The surface that this nanobody comes to cover on its target, a phage tail assembly protein from Pseudomonadota, is mostly helical. It combines a short stretch from the middle of the chain with the helices and loops near the C-terminus, and it mixes nonpolar side chains with polar ones.

Target sequence: MTKPIKQIASVTLEAPVIRGEQTIEVVELRRPQAGELRGLSLSDLLNMEVTAVIKLLPRISTPALLEQEVAALEPQDLVSIAAEIAGFLLPKSALEAGFQTA

Starting nanobody sequence: QVQLVESGGGLVQAGGSLRLSCTASGRTFEIQITAWFRQAPGKERDRVSAITVRLDRIWYHDSVKGRFTISRDNAKNTVYLQMNSLKPEDTAVYYCAAAVGFLVYSESDFDYWGQGTQVTVSS

Co-folded model of the target and the binder:
Amino acid sequence: MTKPIKQIASVTLEAPVIRGEQTIEVVELRRPQAGELRGLSLSDLLNMEVTAVIKLLPRISTPALLEQEVAALEPQDLVSIAAEIAGFLLPKSALEAGFQTA
Amino acid sequence: QVQLVESGGGLVQAGGSLRLSCTASGRTFEIQITAWFRQAPGKERDRVSAITVRLDRIWYHDSVKGRFTISRDNAKNTVYLQMNSLKPEDTAVYYCAAAVGFLVYSESDFDYWGQGTQVTVSS
């Protein structure tokens, strides 16, 4: 039984990013590769550490967001984005492994 | 901050069913995991089931697998625990708890707790 590895996620922003005449309502995120995680802590990303998300998002977003734009996101949009990142990084068995003590 | 309220507890005969609800209010967007715990008289509180809010991940304690089903309704900020084929050993106070992180190992990793709802299964 083969499951495709999710490569792309889309987040519709509750508060769109305004960039001059452009309005960004949807941010497409791709699964980060190991090089794109350089300098970032996996634990920080999974614990919703804002600095880590601010640094990662420009590397994996389409349209590519600037760090100041990420820093200005509404909290609920930041959480939605961080959750998709967690979905890329966490194995499907992570909840089971954590709660199932040996 | 988040407030959690459980409902749906009560007295039921062995083999019966109950559905528990856990409704969240406040900064509910913070919640990543909701879990049910239970505490029987004279025992420590123990894990029953857990569900992620935005990912498709669910966990059940072996003692409830096949009998209990956890589900969520994000529009209502509510997590349900459908309890079927109830046994007297399921008698406990059931608590819902919510975590803001994605990594949980024990009750100490849960940030918000309800006050609990009593479930009593008579034989």

All structures and effects described here come from computation, and none from experiment. Residues are numbered sequentially along each chain, without an antibody numbering scheme. Each candidate carries two substitutions in the binder and is compared with the reference, the best design up to that point.

## Candidate 1: I33→M/F102→L

I33 in CDR1 becomes a flexible methionine, and F102 in CDR3 trades its ring for leucine. The starting design has no reliable placement on the target, so neither has assignable contacts. Predicted affinity decreases, and the starting design remains the reference. The variant cannot be placed either, which leaves the decline unexplained.

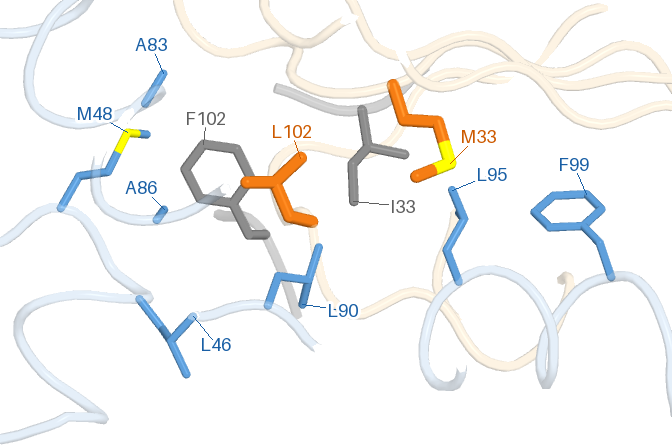
F102→L and I33→M are shown near target L46, M48, A86 and F99, with old side chains in gray, new ones in orange and target residues in blue. Each close-up shows one of several predicted models, with close polar atoms joined by dashes; the description keeps to bonds found in a majority of the models.

## Candidate 2: F102→Y/Y105→S

Within CDR3, still without defined contacts, F102 gains a hydroxyl and Y105 shrinks to serine. Set against the reference, the variant comes out ahead in predicted affinity, and both substitutions are carried forward.

The binder now adopts a definite position. Y102 lies against target L46, M48, A86 and L90, and its backbone hydrogen-bonds to that of L46, while S105 only grazes target G98, F99 and A102. The nonpolar patch plausibly suits an aromatic ring, but phenylalanine offers the same ring and backbone, so removing bulk at 105 may matter as much as adding the hydroxyl.

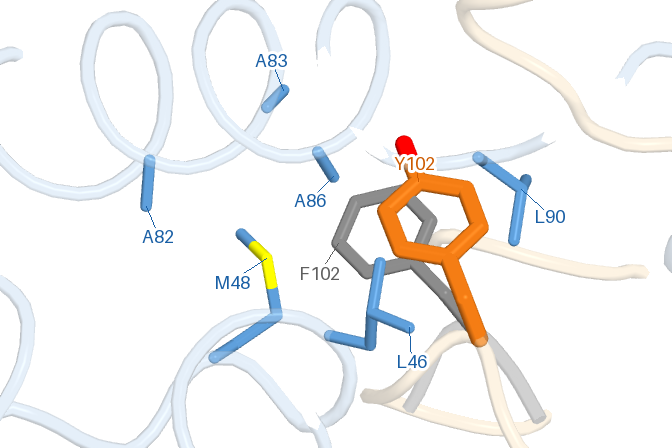
F102→Y is shown among target L46, M48, A86 and L90.

## Candidate 3: L55→W/S106→H

L55 in CDR2 rests on target G87, whereas S106 in CDR3 has no lasting partner. Taken as a pair, the substitutions appear to disfavor binding in the model and are dropped. The variant has no dependable placement, so it is unclear which larger side chain is poorly accommodated in this setting.

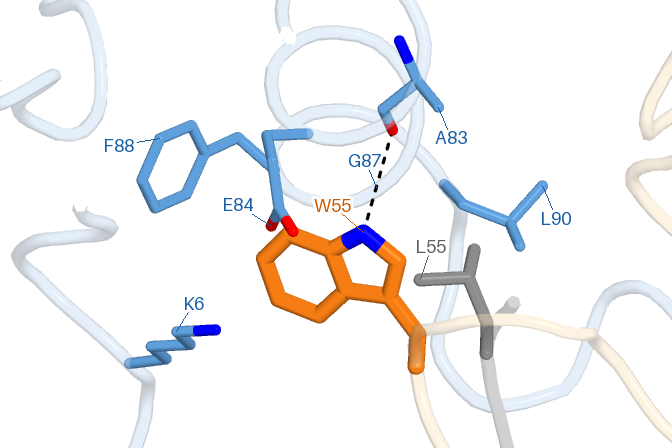
L55→W is shown beside target A83, G87 and L90.

## Candidate 4: L55→W/R57→T

The same tryptophan, over target G87, is paired with a shorter neighbor in CDR2. R57 hydrogen-bonds to the backbone of target L90 and P91 and lies along K92 and L95. The variant is predicted to be a weaker binder than the reference, which stays. Losing the arginine's hydrogen bonds may contribute, although no reliable complex is available to show it.

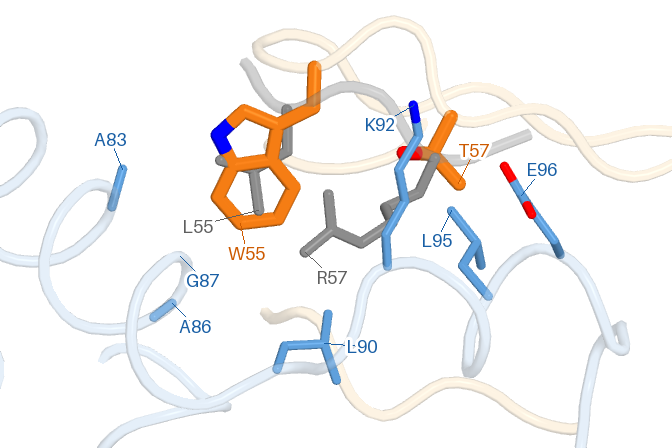
R57→T and L55→W are shown with target G87, L90, K92 and L95.

## Candidate 5: R57→L/V104→Y

Leucine removes the group through which R57 bonds to the target backbone, and tyrosine enlarges V104, a CDR3 residue touching target F99. Computed affinity decreases, and neither substitution is kept. The new contacts are uncertain; crowding around F99 and lost polar interactions are both possible causes.

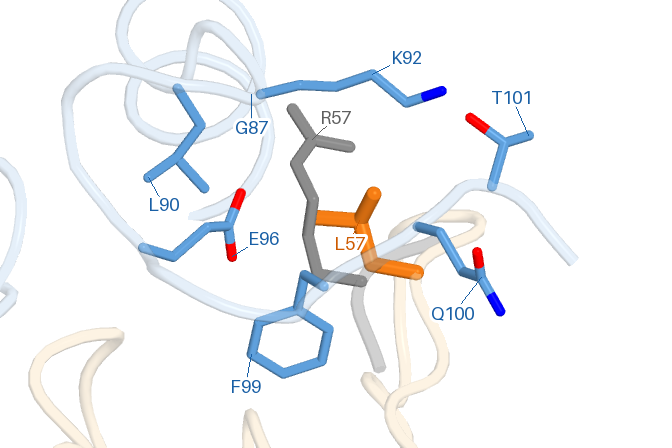
R57→L is shown near target L90, K92 and E96.

## Candidate 6: V100→F/L103→Y

Two aliphatic CDR3 residues become aromatic. V100 only brushes target M48, while L103 sits against target S43, L46 and N47, with a backbone hydrogen bond to N47. The variant comes out behind the reference in predicted affinity and is set aside. It has no well-defined position, perhaps because the rings demand more room than this part of the interface offers.

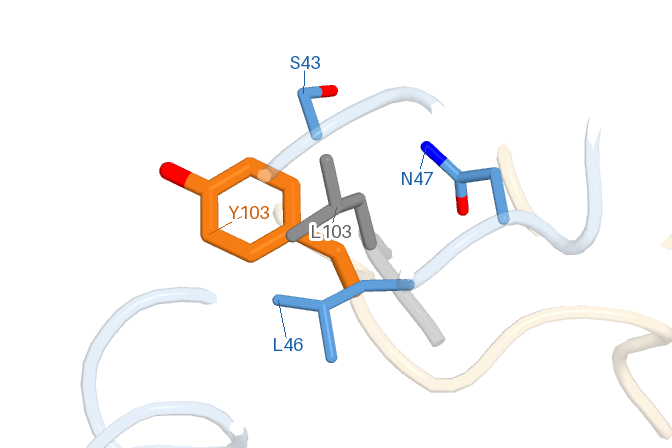
L103→Y is shown against target S43, L46 and N47.

## Candidate 7: L103→G/S105→L

In CDR3, L103 loses the side chain that meets target S43, L46 and N47, and leucine replaces S105 at the fringe of target G98, F99 and A102. Together the substitutions appear to disfavor modelled binding, so the reference stands. No clear placement emerges. Glycine removes packing surface and loosens a loop, either of which could be costly, but its effect cannot be separated from the leucine's.

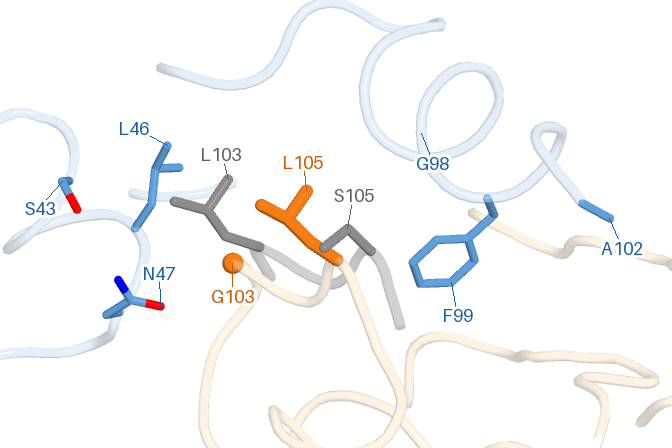
L103→G and S105→L are shown with target S43, L46, N47, G98, F99 and A102.

## Candidate 8: A50→T/F110→L

A50 in CDR2 and F110 in CDR3 both contact target F99; the first grows and the second shrinks. The variant is expected to bind more weakly than the reference and is discarded. Its geometry is unresolved, but reshaping two walls of the space around one ring may spoil the fit.

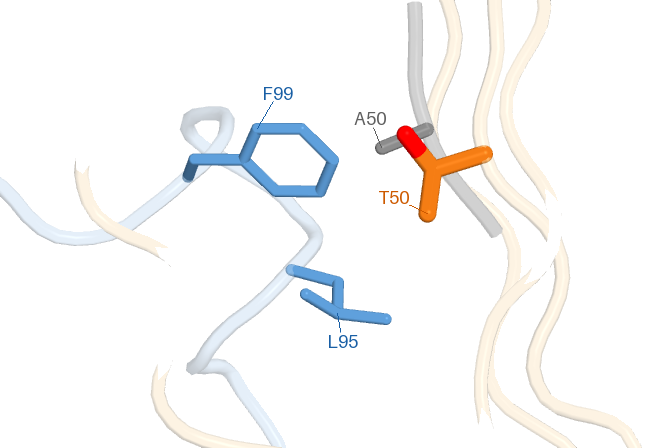
A50→T is shown beside target L95 and F99.

## Candidate 9: A35→M/R57→T

A35 in CDR1 has no persistent contact with the target, while R57 in CDR2 still bonds to the backbone of target L90 and P91. Predicted affinity increases, and this variant becomes the reference.

M35 reaches target F99 and A102. T57 gives up the hydrogen bonds but stays against target K92 and L95. Elsewhere, binder I33 gains contact with F99, and framework R47 moves from F99 to target Q100, bonding to its backbone. Binder L55 loosens from target G87, and binder W59 from target L95. Since R57→T also occurs in the unfavorable candidate 4, methionine filling space beside F99 is an attractive explanation, though no variant isolates it.

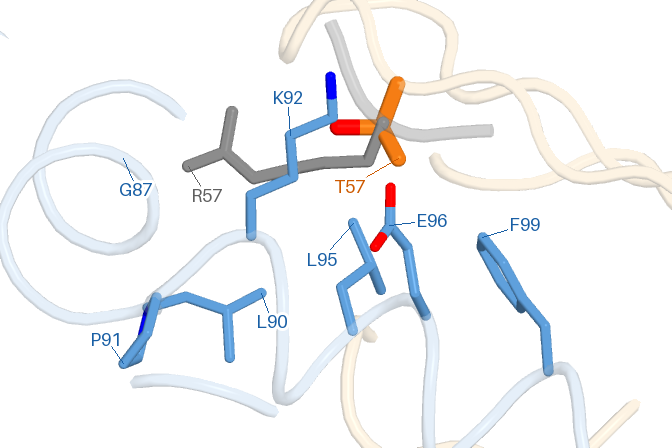
R57→T is shown with target L90, P91, K92 and L95.

## Candidate 10: Q32→Y/W59→K

Q32 in CDR1 touches target M48. W59 in CDR2 covers target F99 and Q100 and hydrogen-bonds to the latter. In predicted affinity the variant comes out far behind the reference and is rejected. It cannot be positioned with confidence. Lysine is probably a poor replacement for a broad ring beside F99, and the larger residue at 32 may add to the cost.

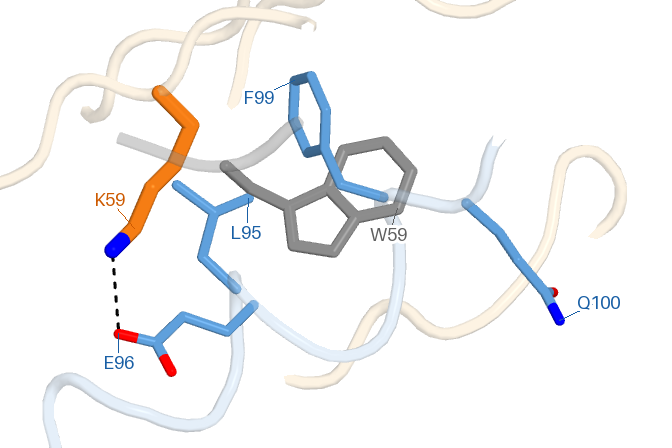
W59→K is shown near target L95, E96, F99 and Q100.

## Candidate 11: L55→W/S105→R

L55 in CDR2 now only skims target A83, G87 and L95, and S105 in CDR3 makes a backbone hydrogen bond to target T101. Taken together, the substitutions appear to favor binding in the model, and both enter the reference.

W55 settles against target A86, G87 and L95, while R105 preserves the backbone bond. Binder Y102 shifts from target L90 to A83, which binder R54 releases. Alanine and glycine leave a shallow face on a helix, and a flat indole plausibly covers it better than leucine. The same tryptophan features in the unfavorable candidates 3 and 4, however, so any benefit seems to depend on its company, perhaps M35 or R105.

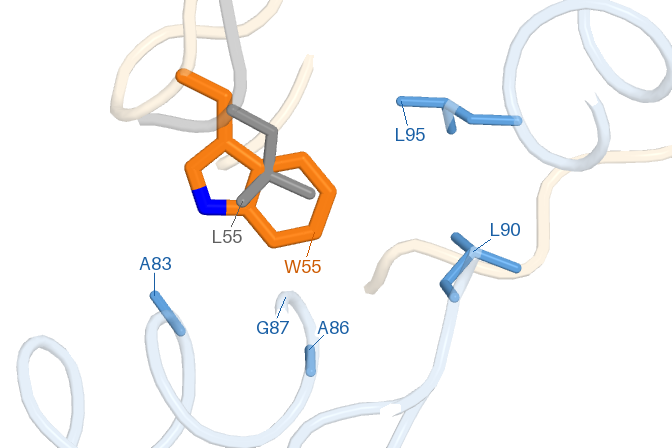
L55→W is shown with target A83, A86, G87 and L95.

## Candidate 12: T57→I/F110→G

T57 in CDR2 lies against target K92 and L95, and F110 in CDR3 now makes only glancing contact with target A102. The variant is predicted to be a much weaker binder, and the reference is retained.

I57 keeps the same partners, while G110 has none. Binder M35 loses target F99 and A102, and binder R47 loses its bond to target Q100; new contacts, including R47 with F99, evidently do not compensate. This pattern suggests that F110 supports the binder's surface around F99 despite touching little of the target itself.

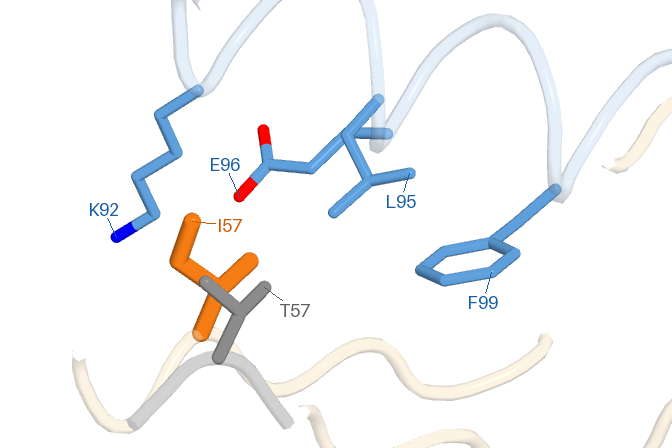
T57→I is shown beside target K92, L95, E96 and F99.

## Candidate 13: I33→L/G101→L

I33 in CDR1 contacts target F99, and G101 in CDR3 passes lightly over target L46, N47 and M48. Computed affinity decreases sharply, and the reference is unchanged.

L33 still meets F99 and L101 reaches N47, but binder F29 loses target P75, and binder W55 leaves target A86 and L95 while gaining K6. A side chain at 101 may alter the loop or tilt the binder, disturbing distant contacts, though L33 could share the responsibility.

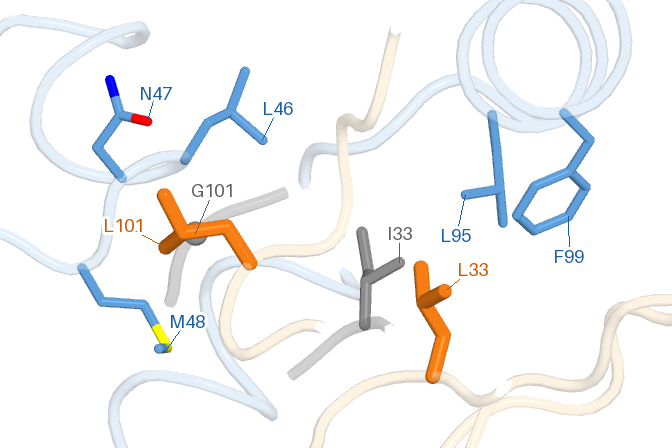
G101→L and I33→L are shown with target L46, N47, M48 and F99.

## Candidate 14: W59→F/Y102→S

W59 in CDR2 lies on target F99 and hydrogen-bonds to Q100. Y102 in CDR3 covers target M48, A83 and A86 and pairs with the backbone of L46. The variant comes out far behind the reference in modelled affinity and is not kept.

F59 contacts target L95, E96 and F99 but lacks the indole's hydrogen-bond donor, and the bond to Q100 disappears. S102 retains only faint contacts and loses the backbone bond. The large rings probably supply both packing and the positioning that hydrogen bonds require.

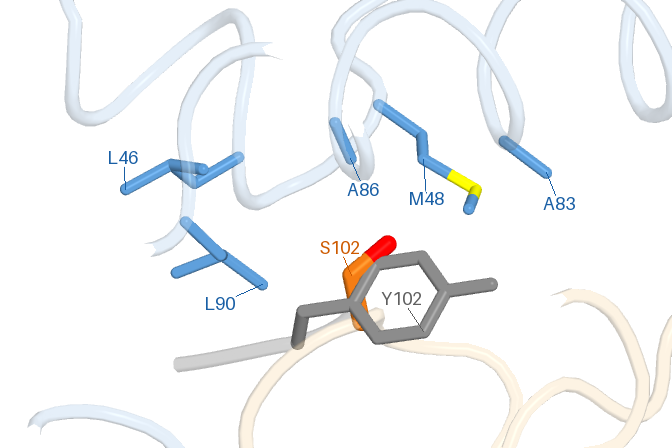
Y102→S is shown among target L46, M48, A83 and A86.

## Candidate 15: L103→F/S106→K

In CDR3, L103 fits against target S43, L46 and N47, while S106 scarcely reaches target T101 and A102. The pair appears to disfavor predicted binding and is dropped. F103 packs only against L46, although it makes a backbone hydrogen bond to N47, and K106 remains peripheral. A branched leucine may follow this surface better than a rigid ring.

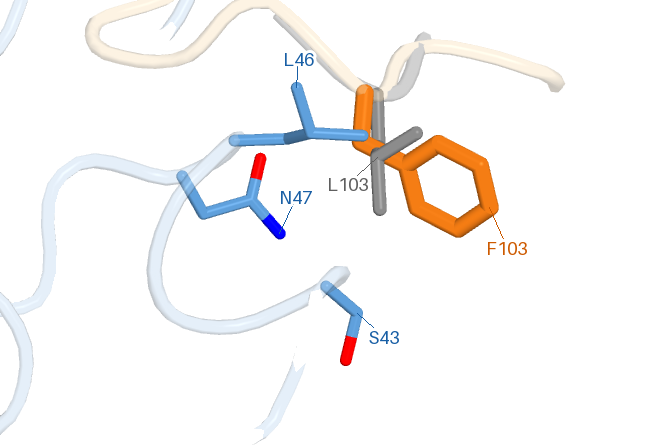
L103→F is shown beside target S43, L46 and N47.

## Candidate 16: F29→V/D56→L

F29 in CDR1 rests on target P75, Q76 and V79, and D56 in CDR2 lies just within reach of target K3. The variant is expected to be a far weaker binder, so the reference holds. No trustworthy placement remains. Valine may be too short to span the patch under F29, and replacing aspartate may expose a nonpolar group or remove an attraction to K3.

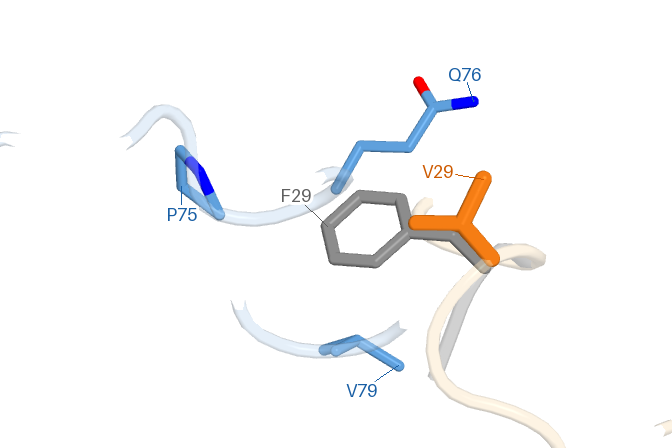
F29→V is shown near target P75, Q76 and V79, with the variant laid onto the earlier design's pose.

## What the surface favors

The best design overall is candidate 11, predicted to bind far better than the start and with a confidently modelled interface. Relative to the start, it carries A35→M/L55→W/R57→T/F102→Y/Y105→R.

Final sequence: QVQLVESGGGLVQAGGSLRLSCTASGRTFEIQITMWFRQAPGKERDRVSAITVRWDTIWYHDSVKGRFTISRDNAKNTVYLQMNSLKPEDTAVYYCAAAVGYLVRSESDFDYWGQGTQVTVSS

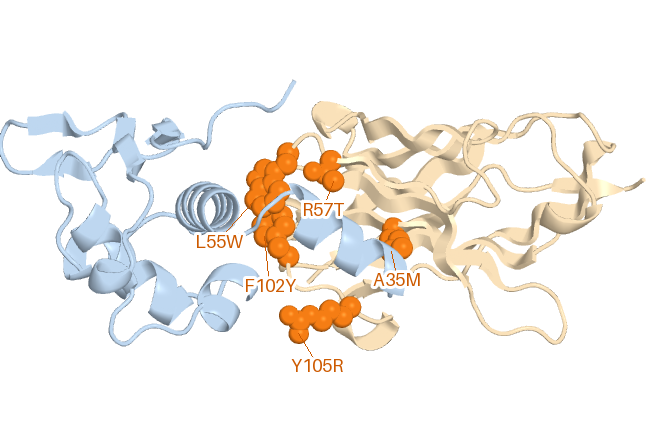
The whole final complex is shown with the target in pale blue, the binder in pale orange and the side chains that differ from the start as orange spheres.

The predictions favor a nonpolar enclosure for target F99, built from binder I33, M35, A50, W59 and V104 and probably supported by F110. At its rim, binder W59 and R47 hydrogen-bond to target Q100, and the backbone of binder R105 bonds to target T101.

They also favor aromatic side chains on the neighboring helical surfaces: binder F29 over target P75, Q76 and V79; binder Y102 over target M48, A83 and A86, with its backbone paired to L46; and, in this final context, binder W55 over target A86, G87 and L95. Leucine suits binder position 103, and threonine suffices at 57.

The changes to avoid are shrinking the binder's rings at 29, 59, 102 or 110, adding bulk at 100, 101 or 104, and replacing L103 with glycine or an aromatic residue. Each preference is inferred from paired substitutions, and a side chain that fares poorly in one combination can still belong in a better predicted design once its surroundings change.